# Antibody variants against a SHOCT domain-containing protein

Target, from Coelosphaeriaceae: MKVERPNAPELTPEEQKELERLKGIIESAIADGVISNSEYDNIRNTALEKNPSPELLYQELELYRQLVTEKVRKGVLIAENFE

Starting antibody Fv: VH: EVQLQESGPSLVKPSQTLSLTCSVTGDSITEYSWSWIRKFPGNKLEYMGYISYSGGTDYHPSLKSRISITRDTSKNQHYLQLSSVTTEDTATYYCANNAGVYWGEGTLVTVSA VL: DIVLTQSPATLSVTPGDSVSLSCRASQSISTKLHWYQQKSHESPRLLIKYASTLMSGIPSRFSGSGSGTDFTLSINSVETEDFGMYFCQQAGSGIKTFGGGTKLEIK

Predicted complex (target, then binder):
Amino acid sequence: MKVERPNAPELTPEEQKELERLKGIIESAIADGVISNSEYDNIRNTALEKNPSPELLYQELELYRQLVTEKVRKGVLIAENFE
Amino acid sequence: EVQLQESGPSLVKPSQTLSLTCSVTGDSITEYSWSWIRKFPGNKLEYMGYISYSGGTDYHPSLKSRISITRDTSKNQHYLQLSSVTTEDTATYYCANNAGVYWGEGTLVTVSA
Amino acid sequence: DIVLTQSPATLSVTPGDSVSLSCRASQSISTKLHWYQQKSHESPRLLIKYASTLMSGIPSRFSGSGSGTDFTLSINSVETEDFGMYFCQQAGSGIKTFGGGTKLEIK
Repeated sequence: MKVERPNAPELTPEEQKELERLKGIIESAIADGVISNSEYDNIRNTALEKNPSPELLYQELELYRQLVTEKVRKGVLIAENFE
Repeated sequence: EVQLQESGPSLVKPSQTLSLTCSVTGDSITEYSWSWIRKFPGNKLEYMGYISYSGGTDYHPSLKSRISITRDTSKNQHYLQLSSVTTEDTATYYCANNAGVYWGEGTLVTVSA
Repeated sequence: DIVLTQSPATLSVTPGDSVSLSCRASQSISTKLHWYQQKSHESPRLLIKYASTLMSGIPSRFSGSGSGTDFTLSINSVETEDFGMYFCQQAGSGIKTFGGGTKLEIK
């Protein structure tokens, strides 16, 4: 999927730190090439726990798509019960 | 169509360092975590360790003092080094993505005096 | 390390027979158990992930079941192309480990 958003608002410094924190959590969870349902739930809960702004939430979802969803589709990552 | 090919010497002397290359075509190695697996005589498989998407590594505890897995993203290759080898390290060595979907053909390495 | 014990070590069958291969873990690994096939002179091939989920392109005569410590790979109506080694692999705790394998051979 290709999405272009040239007029999207910039993240605040605090929001950028949250995005980097989530990235680290996702990368740690997928590092062994598998992701469990419990790891998925933890990532989802982490992404939502601080009631993110709409732009932060958009970027968190895009990060998840790139690191998890697309990698499962490519056969790069094994997901529990994913089809 | 991701393809993997192991390369390196087929004969290594005891106490030397075994060095193998896994060459990857069909996609960038930064899209995957990569592992090395070996099959001993007698059909026993051992997972040796991996290098993650971001370049971090984790290794089998019994190998931790003598193993190194590295990568060169500009050459689209990743590498295994195993130091201080003995005849017990004789095995067929495979590279694979860590999810186990793509595998190389394997290369037999014999450790002999 | 989690030890995986596969049984039997060798299973001799005639094409058309249905078989079950066992894998037991030394501690619970939930469903984090994968099955591989390795035929002579070939690389391992992932058949089943997470105990029961069949990989794309794998024939439906293969199935998997189990959780915790006891896992089974079943093959309904073995075909000649199915002969070879079968390995279970855990990804539940620590470094990944393989079972000792079951050789499926023609009777």

The site combines helical target residues (Glu27 to Ala31, Ser38, Glu39, Leu67, Lys71 and Lys74) with loop residues (Asp32 to Ser36, Gly75 to Glu80, Phe82 and Glu83). Numbering runs sequentially along each chain, not by an antibody scheme.

All structures and binding effects described here are computed, not measured. Each variant is built from and compared with the reference, the best design so far.

## Variant 1: heavy-chain Tyr32 to Ile and Asn98 to Ala

These positions lie in CDR-H1 and CDR-H3. The starting design has no reliable pose, so their original contacts are unknown.

The variant is a better predicted binder and becomes the reference. Heavy-chain Ile32 rests against target Val76, and Ala98 against target Asp32. Smaller nonpolar side chains may let both loops settle closer, though neither swap is tested alone.

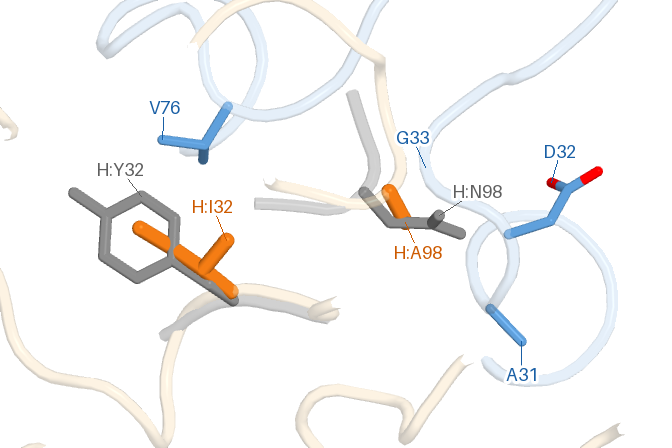
Heavy-chain Tyr32 to Ile and Asn98 to Ala near target Asp32 and Val76, with old side chains gray, new ones orange and target residues blue. Throughout, dashed lines are the polar contacts of just the one model drawn; the text counts only contacts that most of the models share.

## Variant 2: heavy-chain Tyr53 to Leu; light-chain Gly94 to Lys

Heavy-chain Tyr53, in CDR-H2, hydrogen-bonds to target Glu27 and packs against Ile30, Leu67 and Lys71. Light-chain Gly94, in CDR-L3, has no consistent contact.

Predicted affinity increases, and both swaps carry forward. The leucine retains only target Ile30, while the lysine grazes target Asp32. Positive charge near that aspartate may help, but the contacts do not clearly explain the gain.

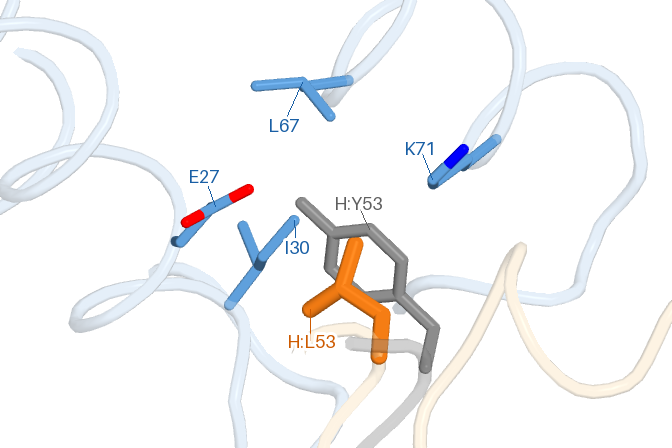
Heavy-chain Tyr53 to Leu beside target Glu27, Ile30, Leu67 and Lys71.

## Variant 3: heavy-chain Ser33 to Gly and Ala98 to Gly; light-chain Tyr50 to Trp

Heavy-chain Ser33, in CDR-H1, hydrogen-bonds to the backbone of target Ala31, and heavy-chain Ala98 meets target Asp32. Light-chain Tyr50, in CDR-L2, lies across target Ile78, Ala79 and Glu80.

Predicted binding is much weaker, and the reference stays. No dependable pose emerges. The glycines may loosen their loops, and tryptophan may fit the tyrosine's space poorly.

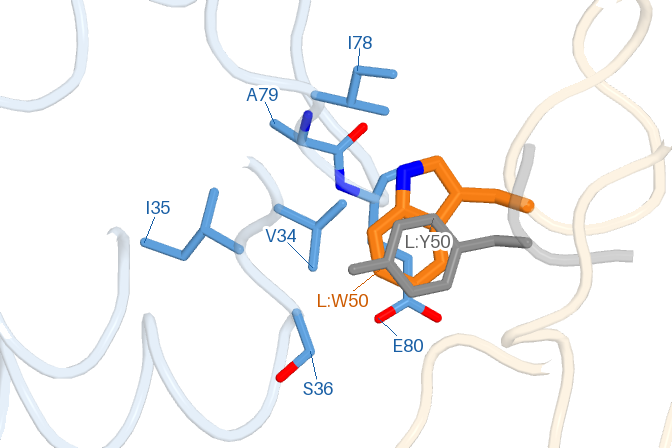
Light-chain Tyr50 to Trp near target Ile35, Ile78, Ala79 and Glu80.

## Variant 4: heavy-chain Ala98 to Asn; light-chain Lys49 to Met

Heavy-chain Ala98 sits against target Asp32. Light-chain Lys49, a framework residue, packs against target Ile78 and hydrogen-bonds to the Ala79 backbone.

This pair is predicted to be very harmful and is dropped. The pose becomes uncertain, as it is in the starting design, which shares the asparagine. Methionine also lacks lysine's hydrogen-bonding tip, so either swap could be responsible.

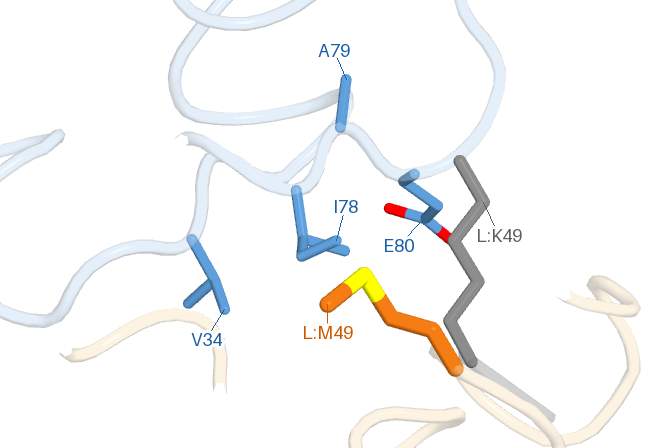
Light-chain Lys49 to Met, overlaid on the earlier design's pose, near target Ile78 and Ala79.

## Variant 5: heavy-chain Asn97 to Trp and Ala98 to Ser; light-chain Met55 to Leu

In CDR-H3, Asn97 brushes target Gly75 and Val76, while Ala98 contacts target Asp32. Light-chain Met55, in CDR-L2, leans on target Ile78.

The result is a far poorer predicted binder and is set aside. It cannot be placed confidently on the target. Crowding by tryptophan is plausible, although the two subtler swaps may contribute.

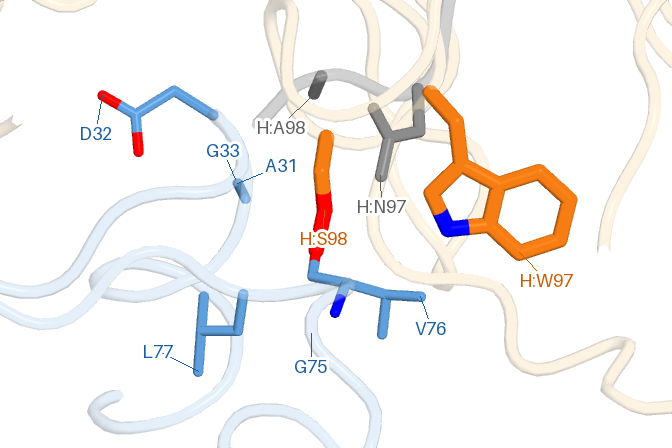
Heavy-chain Asn97 to Trp and Ala98 to Ser near target Asp32, Gly75 and Val76.

## Variant 6: heavy-chain Ser33 to Arg and Leu53 to Phe; light-chain Lys32 to Gly

Heavy-chain Ser33 bonds to the target Ala31 backbone, and heavy-chain Leu53 touches target Ile30. Light-chain Lys32, in CDR-L1, just reaches target Ser36.

Predicted affinity decreases sharply, leaving the reference unchanged. No reliable pose remains. Arginine may be too long for the serine's place; ring size is a less likely problem at heavy-chain 53, where tyrosine allows a pose.

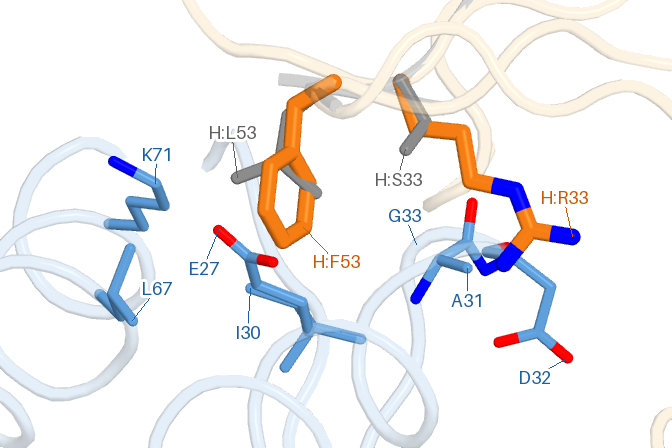
Heavy-chain Ser33 to Arg and Leu53 to Phe, overlaid on the earlier design's pose, near target Ile30 and Ala31.

## Variant 7: heavy-chain Ala98 to Arg and Ala99 to Gly

These CDR-H3 neighbors contact different target loops: Ala98 meets target Asp32, while Ala99 spans target Gly33 and Ile78.

The variant is far inferior by the score and is not kept. Its placement is unresolved. Arginine could in principle pair with the aspartate, but may lack room, while glycine removes a packing methyl group.

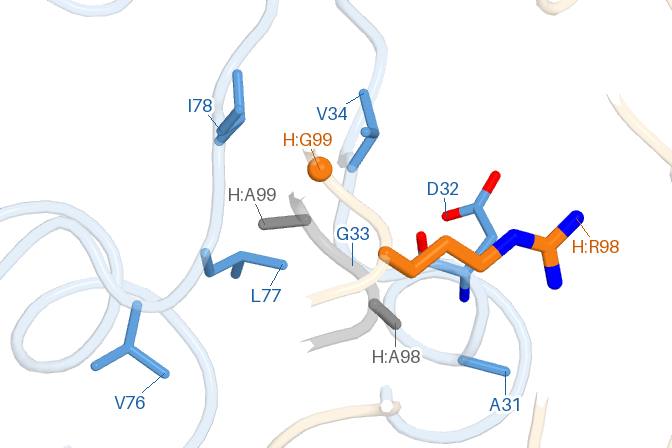
Heavy-chain Ala98 to Arg and Ala99 to Gly near target Asp32, Gly33 and Ile78.

## Variant 8: heavy-chain Glu31 to Ser and Ile32 to Tyr

In CDR-H1, Glu31 holds target Lys71 through a salt bridge and a backbone hydrogen bond. Neighboring Ile32 contacts target Val76.

Predicted binding is weaker, so the reference stands. Serine keeps the backbone bond without the salt bridge, and tyrosine still reaches target Val76. The lost charge pair or a poorer fit of the ring could account for the decline.

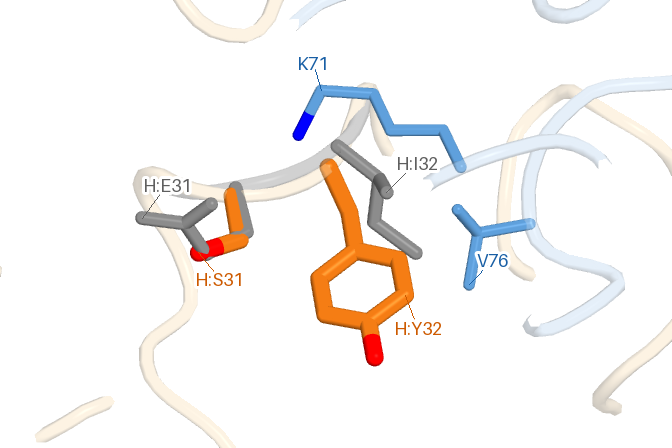
Heavy-chain Glu31 to Ser and Ile32 to Tyr beside target Lys71 and Val76.

## Variant 9: heavy-chain Ser33 to Tyr and Tyr102 to Arg

Heavy-chain Ser33 bonds to the target Ala31 backbone, and Tyr102, in CDR-H3, covers target Val76.

Together the swaps are predicted to be very harmful, and neither is retained. The model finds no convincing pose. A ring may overfill the serine's space, and arginine is probably a poorer partner for the nonpolar valine.

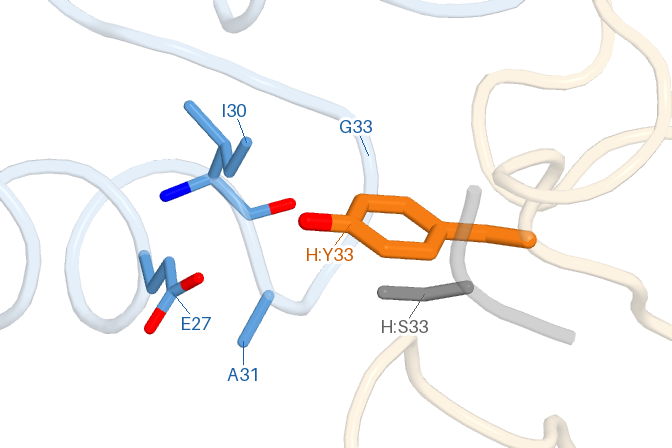
Heavy-chain Ser33 to Tyr near target Glu27, Ile30, Ala31 and Gly33.

## Variant 10: heavy-chain Glu31 to Asn; light-chain Thr31 to Ser and Ala91 to Ile

Heavy-chain Glu31 makes its salt bridge and backbone bond with target Lys71. Light-chain Thr31, in CDR-L1, hydrogen-bonds to target Glu80; Ala91, in CDR-L3, has no stable contact.

Predicted binding is stronger, making this the new reference. The asparagine keeps only the backbone bond, the serine skims target Glu80, and the isoleucine lightly touches target Asp32 and Val34. Elsewhere, light-chain Lys96 trades packing for a salt bridge with target Asp32. Heavy-chain Ala99 reaches target Leu77, and heavy-chain Tyr102 bonds to the target Lys74 backbone.

A small shift in seating may explain the gain, with no single swap isolated. The salt bridge to target Lys71 appears dispensable.

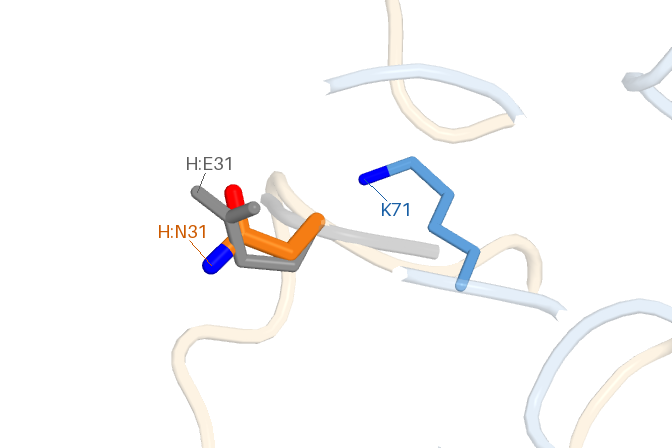
Heavy-chain Glu31 to Asn beside target Lys71.

## Variant 11: heavy-chain Asn31 to Leu, Leu53 to Asn and Asn97 to Leu

Heavy-chain Asn31 bonds through its backbone to target Lys71, Leu53 rests on target Ile30, and Asn97 grazes target Gly75 and Val76.

This is a poorer predicted binder, and the reference holds. Heavy-chain Leu31 preserves the backbone bond and Leu97 packs against target Val76, but Asn53 leaves target Ile30 and only brushes Lys71. Heavy-chain Tyr102 loses its hold on target Lys74 and Val76, and light-chain Lys96 exchanges its bond to the target Asp32 backbone for packing. The new leucine contact seems insufficient to offset these losses.

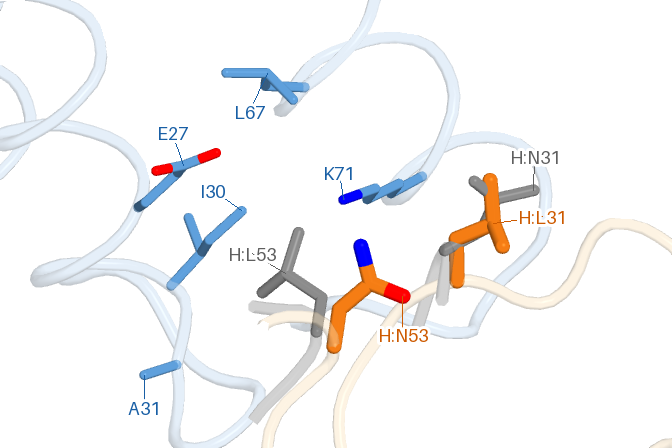
Heavy-chain Leu53 to Asn and Asn31 to Leu near target Ile30 and Lys71.

## Variant 12: heavy-chain Tyr50 to Leu; light-chain Tyr50 to Asn

Heavy-chain Tyr50, in CDR-H2, packs against target Ala31 and Asp32. Light-chain Tyr50 covers target Ile78, Ala79 and Glu80 and now also hydrogen-bonds to the Ile35 backbone.

Predicted affinity decreases greatly, so both tyrosines stay. The variant has no trustworthy pose, perhaps because neither replacement offers a ring's broad packing surface.

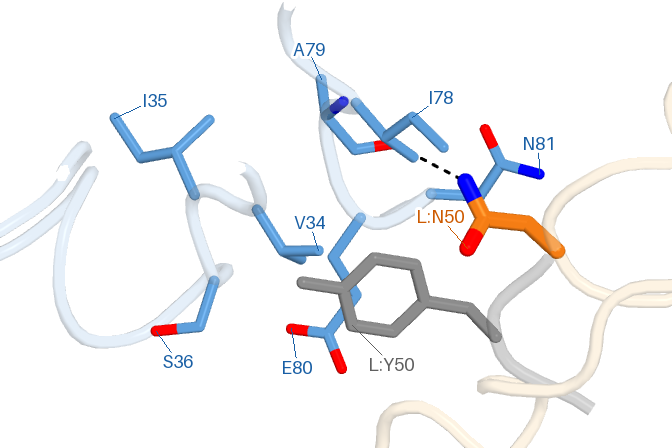
Light-chain Tyr50 to Asn near target Ile35, Ile78, Ala79 and Glu80.

## Variant 13: heavy-chain Ile32 to Tyr and Ser33 to Thr; light-chain Lys94 to Ser

Heavy-chain Ile32 meets target Val76, and Ser33 bonds to the target Ala31 backbone. Light-chain Lys94 now packs against target Asp32 and bonds to the Ser28 backbone.

By the score, the variant is far inferior, and it is discarded. Tyrosine and threonine keep the old contacts, with threonine also packing against target Ala31, but the new serine only grazes target Asp32. Despite gains elsewhere, heavy-chain Asp27, Asn31 and Ala98 lose their links to target Lys74, Lys71 and Asp32, respectively. Serine's short reach and a shifted CDR-H1 are both possible causes.

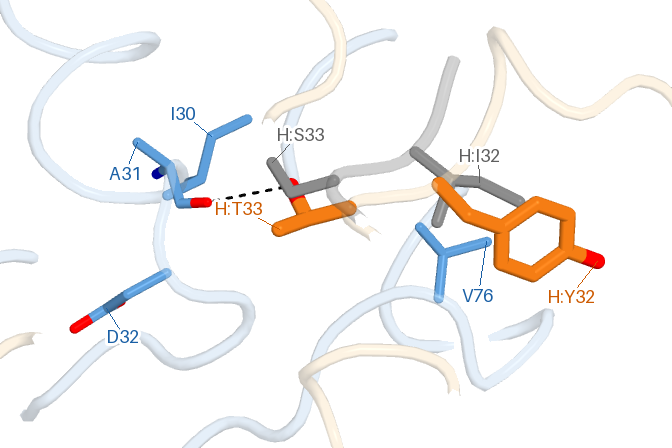
Heavy-chain Ile32 to Tyr and Ser33 to Thr near target Ala31 and Val76.

## Variant 14: heavy-chain Ala99 to Lys; light-chain Tyr50 to Leu

Heavy-chain Ala99 nestles against target Gly33 and Leu77. Light-chain Tyr50 links the target Ile35 backbone with Ile78, Ala79 and Glu80.

Predicted binding is far weaker, and neither swap carries forward. No pose is well supported. Lysine may force bulk and charge into a tight spot, while leucine cannot supply tyrosine's hydroxyl.

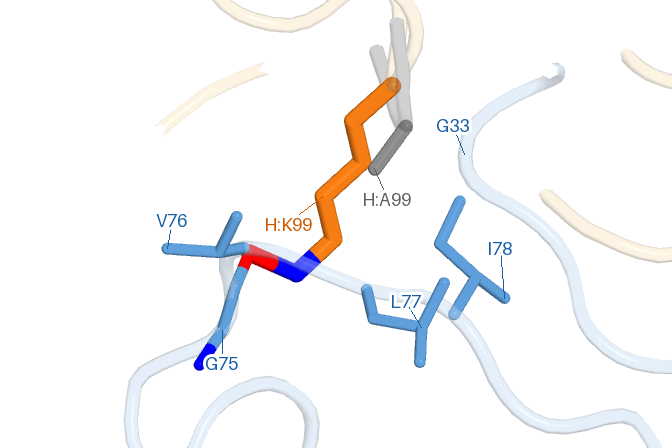
Heavy-chain Ala99 to Lys near target Gly33, Leu77 and Ile78.

## Variant 15: light-chain Tyr50 to Leu and Ile91 to Leu

Light-chain Tyr50 bonds to the target Ile35 backbone and covers Ile78 through Glu80. Light-chain Ile91 lightly touches target Asp32 and Val34.

The variant is a much poorer predicted binder, so the reference remains. Light-chain Leu50 retains only target Ile78, and Leu91 packs against target Val34. Other contacts shift: light-chain Ser30 bonds to target Glu80, while heavy-chain Asp27 loses its salt bridge to target Lys74. Losing tyrosine's reach across both target loops is the likelier cause.

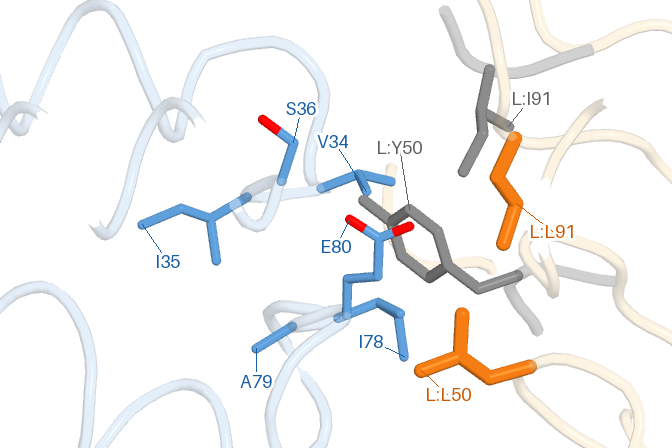
Light-chain Tyr50 to Leu and Ile91 to Leu near target Val34, Ile35 and Ile78.

## Variant 16: heavy-chain Asp27 to Asn; light-chain Lys49 to Tyr and Tyr50 to Val

Heavy-chain Asp27, in CDR-H1, forms a salt bridge with target Lys74. Light-chain Lys49 packs against target Ile78 and bonds to the Ala79 and Phe82 backbones, while neighboring Tyr50 spans target Ile35 and Ile78 through Glu80.

The combination is predicted to be very harmful and is not adopted. Its pose is uncertain. Each swap removes a charge or hydroxyl used at the interface, so all may contribute.

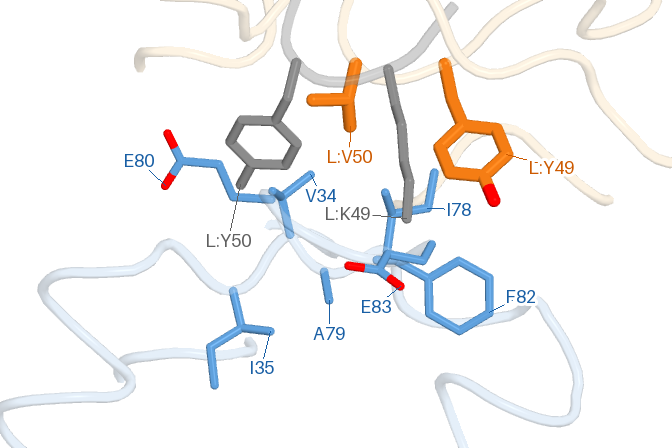
Light-chain Lys49 to Tyr and Tyr50 to Val near target Ile35, Ile78, Ala79 and Phe82.

## What the target wants from a binder

The best design is variant 10: VH: EVQLQESGPSLVKPSQTLSLTCSVTGDSITNISWSWIRKFPGNKLEYMGYISLSGGTDYHPSLKSRISITRDTSKNQHYLQLSSVTTEDTATYYCANAAGVYWGEGTLVTVSA VL: DIVLTQSPATLSVTPGDSVSLSCRASQSISSKLHWYQQKSHESPRLLIKYASTLMSGIPSRFSGSGSGTDFTLSINSVETEDFGMYFCQQIGSKIKTFGGGTKLEIK

It carries heavy-chain Asn31, Ile32, Leu53 and Ala98 with light-chain Ser31, Ile91 and Lys94. It is a far better predicted binder than the start, with moderate confidence in its interface.

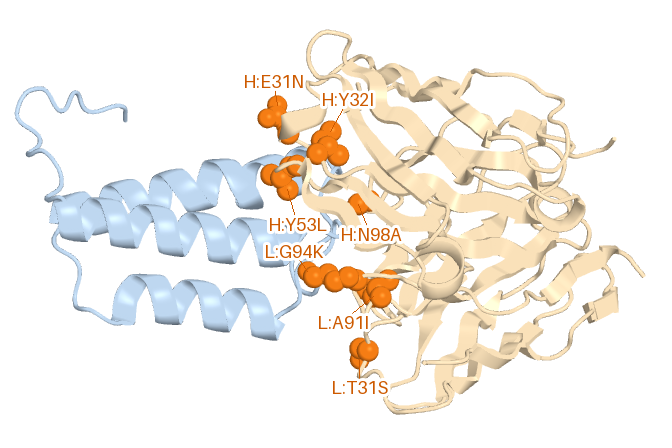
The final complex, with the target pale blue, the binder pale orange and side chains that differ from the start as orange spheres.

Around target Ala31 to Gly33, the predictions favor small residues at heavy-chain 33, 98 and 99, specifically serine and two alanines, alongside heavy-chain Tyr50. They also favor lysines at light-chain 94 and 96 near target Asp32, and an acidic heavy-chain Asp27 opposite target Lys74. The bond from heavy-chain 31 to target Lys71 uses the backbone and survives every side chain tried.

The target's nonpolar residues suit nonpolar cover: heavy-chain Leu53 on Ile30, heavy-chain Ile32 and Tyr102 on Val76, and heavy-chain Val101 with light-chain Leu46 and Met55 on Ile78. Light-chain Lys49 and Tyr50 combine packing with hydrogen bonds to the target backbone, and every variant replacing either has much weaker predicted binding.

The predictions argue against replacing that pair, or putting bulky residues or glycine at heavy-chain 33, 98 and 99. Because every variant combines swaps, these preferences remain inferences about the individual positions.